A nanobody against the 3'-phosphoesterase domain of DNA ligase D

This site asks a binder to handle two kinds of chemistry at once: a loop bearing large aromatic rings, and a nearby strand where arginines lie between a glutamate and a leucine. It belongs to a DNA ligase D 3'-phosphoesterase domain-containing protein from an Acidobacteriota bacterium. All structures and outcomes here were computed, and none was measured.

The target sequence: MVSRFKVHRHRTGRPHFDLRVIEGDRLRNWSLLRQPPVRSGERRLAVERESLAAADLDRRSFHEEAFGDGDVTTWDEGEVSVTLIGANKLVLDFQGTRLNGRYEIRRLRWYPGNRWLLLKA

The starting nanobody: QVQLVESGGSLVQPGGSLRLSCAASGRTSSILPIGWFRQAPGKEREFVAAIFWKSGRTNYADSAKGRFTLSRDNTKNTVYLQMNSLKPDDTAVYYCAALAIDSSDDYGNLLIYWGQGTQVTVSS

Computed backbone of the complex, before any changes:
């Protein structure tokens, strides 16, 4: 299924990246303390946050985060093909500037909650 | 690099107890959680228990709650899985596993380490 994504970089407060992906009628949201993978084989810990409505991709990206304690910039954006593999894994084929190609994000069972591993294949 | 060596797997009777050990070596300061997975013949590898290196907090799969206790030796890089009230369904190869950060990368890479496995058999 072809969808949209955005990645925002937050430079102050608690520096981090937010990866947001439209999946059906919801906006999935993962926070990463480190830059998302850009080279094959790179893996990052991601923390899933509360999902929002898909319509909020552009609204939340521009209005709410732009008023934070520091720089919030669009680090990447584009189309993404999303394939669900059960509740605990997505295959993401990004068509962004920095995120391009096949990625996987899967739930880390070591953790009792919302922790995921993001991998560029 | 991190190396994980399991020990303690054995044959025990139903209702018995067994303690597994996992000794971690190498760059152990990079470990986030460490714990145990298991794999029975013909089944997928499943999570059992983990302890978070910094906080000492634990997480248990439902099948392990109340019967298994994960602990660590603060002076040695060793974690222990105490297994009580063992059942035939607990028969599996038990693997120690850890998530770690490789700081040789500018952005740090998340790495997964596995031990060789230790066989636990619960049978009369």
């Amino acid at each position: 299924m072809v969808s949209r994504f955005k990645v925002h970089r937050h430079r102050t407060g608690r520096p981090h990246f937010d990866l947001r992906v439209i999946e059906g009628d919801r906006l999935r949201n993962w926070s990463l303390l480190r830059q998302p993978p850009v080279r094959s084989g790179e893996r990052r810990l991601a923390v899933e946050r509360e999902s929002l409505a898909a319509a909020d991709l552009d609204r939340r990206s521009f209005h709410e985060e732009a008023f934070g304690d520091g720089d919030v910039t669009t680090w990447d954006e584009g189309e993404v093909s999303v394939t669900l593999i059960g509740a605990n894994k997505l295959v993401l084929d990004f068509q962004g500037t920095r995120l391009n190609g096949r990625y996987e994000i899967r739930r880390l069972r070591w953790y009792p909650g919302n922790r995921w591993l993001l991998l560029k294949a | 690099q991190v190396q994980l060596v399991e020990s303690g797997g054995s044959l025990v009777q139903p209702g018995g107890s067994l303690r597994l050990s996992c000794a971690a070596s190498g760059r152990t300061s990079s470990i986030l959680p460490i714990g145990w997975f298991r794999q029975a013949p013909g089944k997928e590898r499943e999570f059992v228990a983990a302890i978070f290196w910094k906080s000492g907090r634990t997480n248990y799969a439902d099948s392990a709650k109340g019967r298994f206790t994960l602990s660590r030796d603060n002076t040695k890089n060793t974690v222990y899985l105490q297994m009580n009230s063992l059942k035939p369904d607990d028969t599996a190869v038990y693997y120690c596993a850890a998530l770690a950060i490789d700081s040789s990368d500018d952005y740090g890479n998340l790495l997964i380490y596995w031990g060789q496995g230790t066989q636990v058999t619960v049978s009369s």

Numbering runs sequentially along each chain, without an antibody scheme. At the start, the target's Trp110 was surrounded by the binder's Pro33, Phe37, Phe47, Ala50, Ala97, Leu99 and Ile112. In the binder's CDR3, Leu110 paired its backbone with that of the target's Arg43. Every mutation below was made in the binder, on the best design so far.

The first design carried Asn109→Gln in CDR3, where the asparagine had hydrogen-bonded to the target's Arg44 and Arg43 backbone. It came out level in the prediction and was not kept. Glutamine preserved those bonds, reached the backbone of target Gly41 and lay against Glu42 and Arg43, but the added contacts brought no evident benefit.

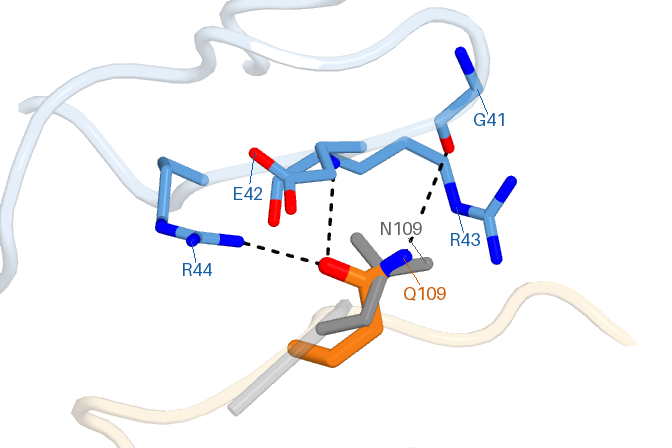
Asn109→Gln beside target Gly41 to Arg44, with the old side chain gray, the new one orange and target residues blue. Each close-up shows one of several predicted models, with close polar atoms joined by dashes; a bond that most other predictions lack is treated as absent in the text.

Next came Ile101→Gln, Gly108→Ser and Leu110→Glu, all in CDR3. Ile101 had no lasting contact, Gly108 grazed the target's Arg34, Arg43 and Arg44, and Leu110 rested on its Arg43, Leu45 and Leu117. The design was predicted to bind far worse and was dropped. It could not be placed reliably on the target. A carboxylate against leucines is a plausible cause, though that mutation was not isolated.

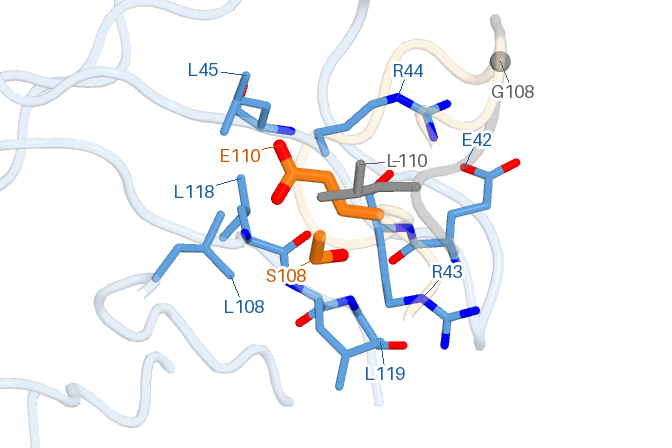
Leu110→Glu and Gly108→Ser, overlaid on the earlier pose, near target Arg43, Arg44 and Leu45.

Tyr107→Phe removed the hydroxyl from a CDR3 ring that leaned on the target's Gln35. Predicted binding was about the same, so tyrosine stayed. Phenylalanine made the same contact, suggesting that the hydroxyl contributed little.

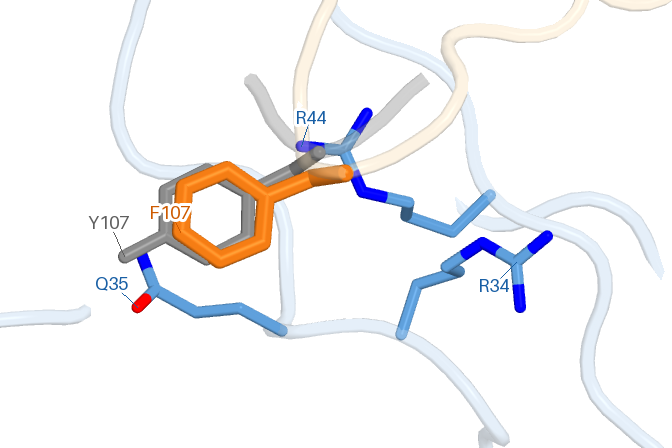
Tyr107→Phe with target Arg34, Gln35 and Arg44.

Gly35→Ala, Phe52→Leu and Leu111→Pro altered all three CDRs. Gly35 brushed the target's Trp110, Phe52 covered its Tyr111 and Pro112, and Leu111 had no regular partner. This was a far poorer predicted binder, with no trustworthy pose, and was discarded. The new methyl may have crowded the tryptophan, or proline may have distorted CDR3 beside its backbone pairing.

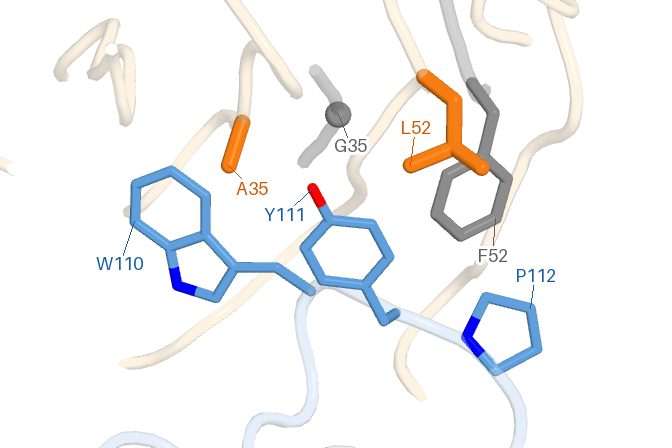
Phe52→Leu and Gly35→Ala with target Trp110, Tyr111 and Pro112.

Another design combined Pro33→Phe, Asn109→Phe and Ile112→Phe. Pro33, in CDR1, touched the target's Trp110 and Tyr111, Asn109 bonded to the strand, and Ile112 flanked the tryptophan. It came out far behind in the prediction and was set aside. No dependable pose emerged. Phenylalanine cannot make asparagine's side-chain hydrogen bonds, and the rings may also have been too bulky.

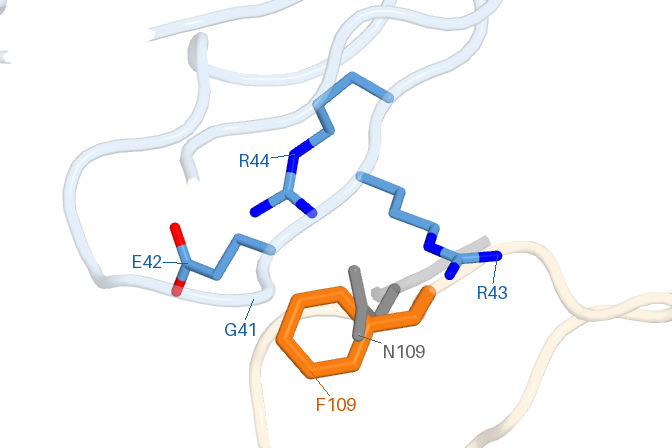
Asn109→Phe with target Gly41 to Arg44.

Leu32→Ile, Ala98→Ser and Ile112→Pro followed. Leu32 skimmed the target's Tyr111, while Ala98 lay at the edge of Trp110 and Ile112 pressed against it. The result was far inferior by the score, and the start remained the best design so far. With its placement uncertain, the cause is a guess, but proline removes a backbone NH and could have disturbed the base of CDR3.

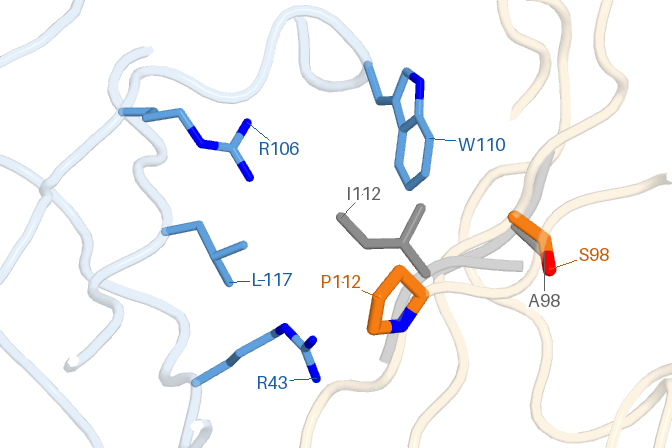
Ile112→Pro and Ala98→Ser with target Arg43, Arg106, Trp110 and Leu117.

Asp105→Asn, Gly108→Arg and Leu110→Lys made CDR3 more positive. Asp105 had no persistent contact, Gly108 lay near the target's arginines, and Leu110 sat on Arg43 and the leucines. The design was predicted to bind much worse, found no convincing position and was dropped. Repulsion from the arginines and lost hydrophobic packing are both reasonable explanations.

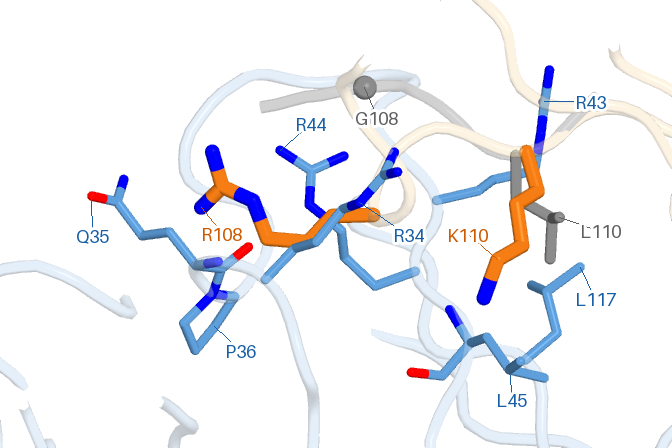
Leu110→Lys and Gly108→Arg, overlaid on the earlier pose, near target Arg34, Arg43, Arg44, Leu45 and Leu117.

Pro33→Tyr, Leu99→Phe and Gly108→Tyr introduced aromatic rings. Pro33 met the target's aromatic loop, Leu99 touched its Leu108 and Trp110, and Gly108 just reached its arginines. This too fell far behind in the prediction and was not kept. Its pose was unresolved, and crowding is a possible reason, although no single ring can be blamed.

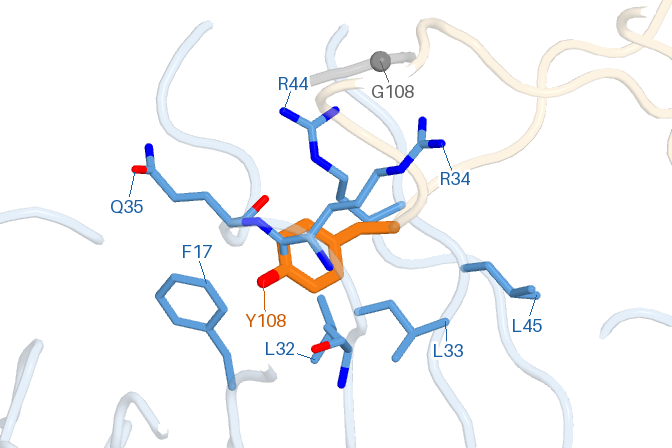
Gly108→Tyr, overlaid on the earlier pose, near target Arg34, Gln35, Arg44 and Leu45.

Leu99→Ile, Tyr107→Thr and Ile112→Val changed two residues bordering the target's Trp110, along with the ring on its Gln35. The design was a poorer predicted binder, so the start stood. Thr107 gained a backbone hydrogen bond to target Arg44, but Ile99 missed Leu108, Val112 left Trp110, and the binder's Leu110 lost target Leu117. Looser packing probably outweighed the new bond.

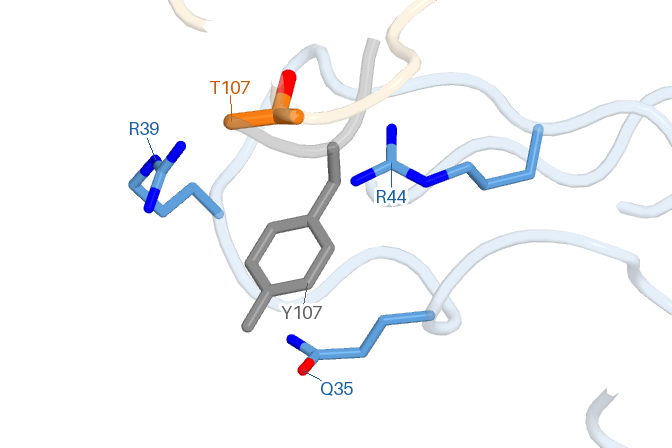
Tyr107→Thr with target Gln35, Arg39 and Arg44.

Pro33→Ile, Tyr107→Asp and Leu110→Ile replaced residues touching, respectively, the target's aromatic loop, its Gln35, and its Arg43, Leu45 and Leu117. This came out ahead in the prediction and became the best design so far. Ile33 lay against Trp110, and Asp107 formed a salt bridge and a backbone hydrogen bond with target Arg44, despite sitting near Glu42. Ile110 kept the backbone pairing and packed along Arg43, Arg44 and Leu45, while the binder's Arg57 picked up target Tyr111. The salt bridge is an attractive explanation, but the three mutations were carried forward together and none can claim the credit alone.

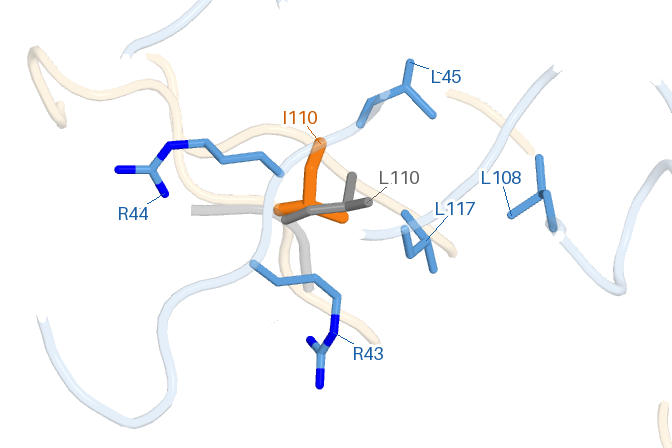
Leu110→Ile with target Arg43, Arg44, Leu45, Leu108 and Leu117.

On that background, Ile101→Val shortened a side chain that only grazed the target's Arg34. The prediction hardly moved, and isoleucine stayed. Valine made no lasting contact, so that light touch probably mattered little.

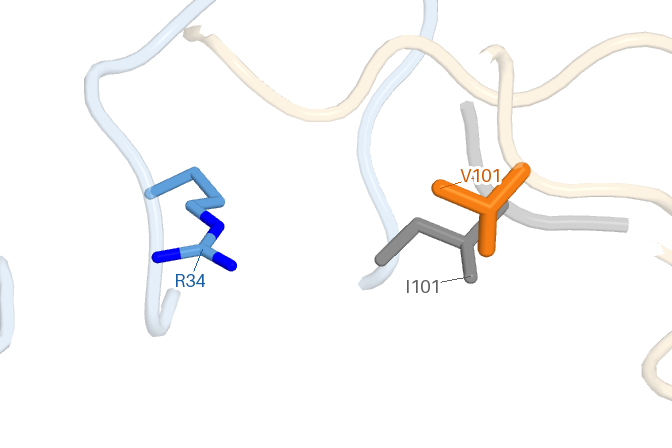
Ile101→Val with target Arg34.

Phe52→Gln replaced the CDR2 ring that now rested on the target's Tyr111. The design was predicted to bind better, and glutamine was kept. It still lay against Tyr111, which the binder's Ile33 now reached too. Binder Asn59 gained contact with target Pro112 and a hydrogen bond to the Arg109 backbone, while Phe37 and Arg45 let go of Arg109 and Arg57 lost its hydrogen bond to Tyr111. The flexible amide may have let the loop settle differently, though these mixed changes offer no clear explanation.

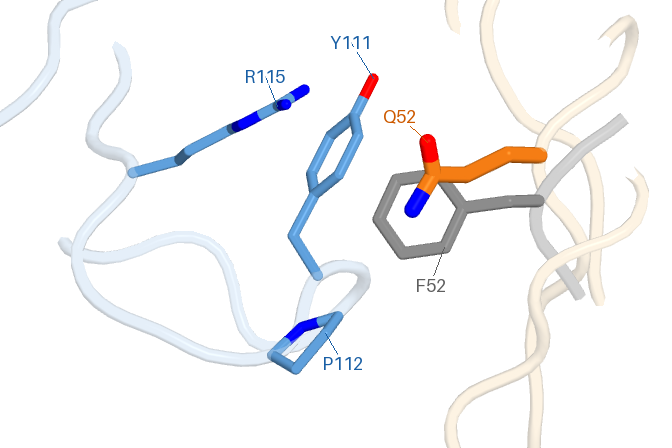
Phe52→Gln with target Tyr111, Pro112 and Arg115.

Asp105→Ser changed a CDR3 residue that by now lay close to the target's Glu42. The design was superior by the score and was carried forward. Serine had no steady partner, so the gain most likely came from relieving repulsion between carboxylates.

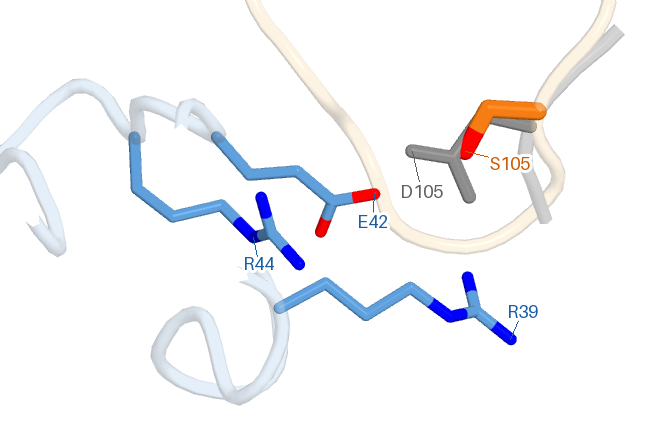
Asp105→Ser with target Arg39, Glu42 and Arg44.

Ile101→Val was then tried again, with the isoleucine now making no regular contact. Predicted binding was essentially unchanged, and the mutation was left out. Valine likewise stayed clear of the target.

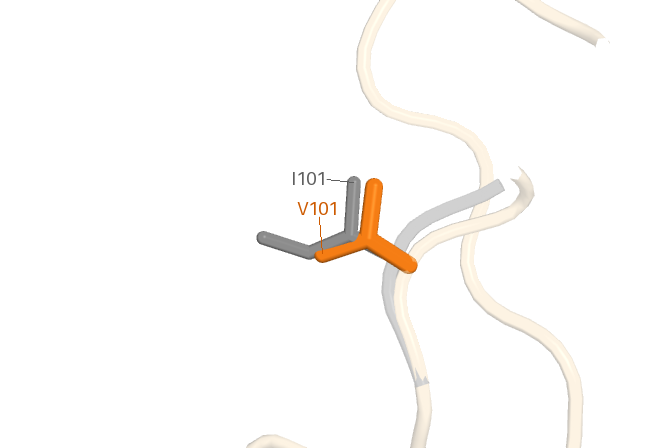
Ile101→Val, with no target residue close enough to draw.

Lys54→Arg altered a CDR2 residue that had no settled contact with the target. It tied in the prediction, so lysine remained. Arginine found no partner either, which presumably explains the indifference.

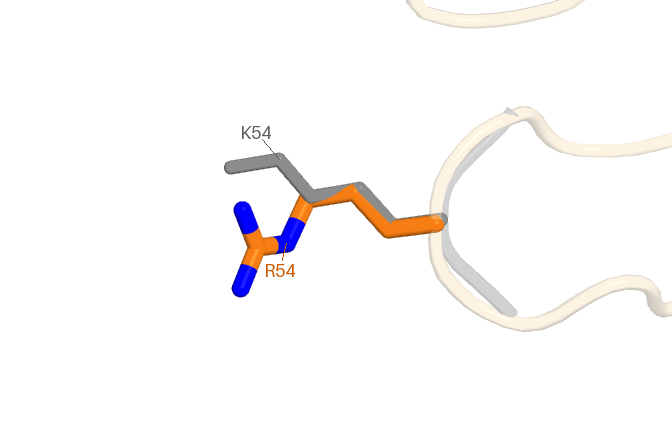
Lys54→Arg, with no target residue near enough to show.

The best design overall carried Pro33→Ile, Phe52→Gln, Asp105→Ser, Tyr107→Asp and Leu110→Ile. It was a far better predicted binder than the start, with a confidently modelled interface.

Its sequence: QVQLVESGGSLVQPGGSLRLSCAASGRTSSILIIGWFRQAPGKEREFVAAIQWKSGRTNYADSAKGRFTLSRDNTKNTVYLQMNSLKPDDTAVYYCAALAIDSSSDDGNILIYWGQGTQVTVSS

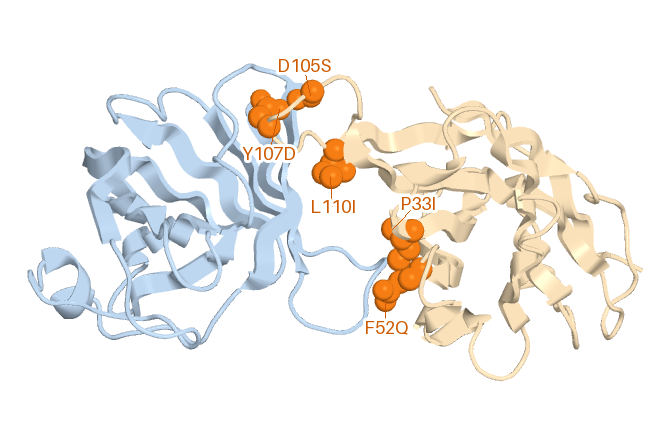
The whole final complex, with the target pale blue, the binder pale orange and side chains that differ from the start as orange spheres.

The predictions favor a binder that encloses the target's Trp110 in a hydrophobic pocket, here Ile33, Phe37, Phe47, Ala50, Ala97 and Leu99, with polar Gln52 and Asn59 meeting the neighboring Tyr111 and Pro112. Along the strand, they favor a branched aliphatic residue at binder position 110, pairing its backbone with target Arg43 and covering Leu45 and Leu117, supported by an amide at 109 and isoleucine at 112. Charge appears to need precise placement. Aspartate suited position 107, where it ultimately bridged target Arg39 and Arg44, whereas neutral serine was preferred at 105, near Glu42. Conservative swaps at 54 and 101 offered nothing. On the weaker evidence of combined mutations, the predictions argue against charge at binder position 110, aromatic rings at 33, bulky side chains at 108 and proline at 111 or 112.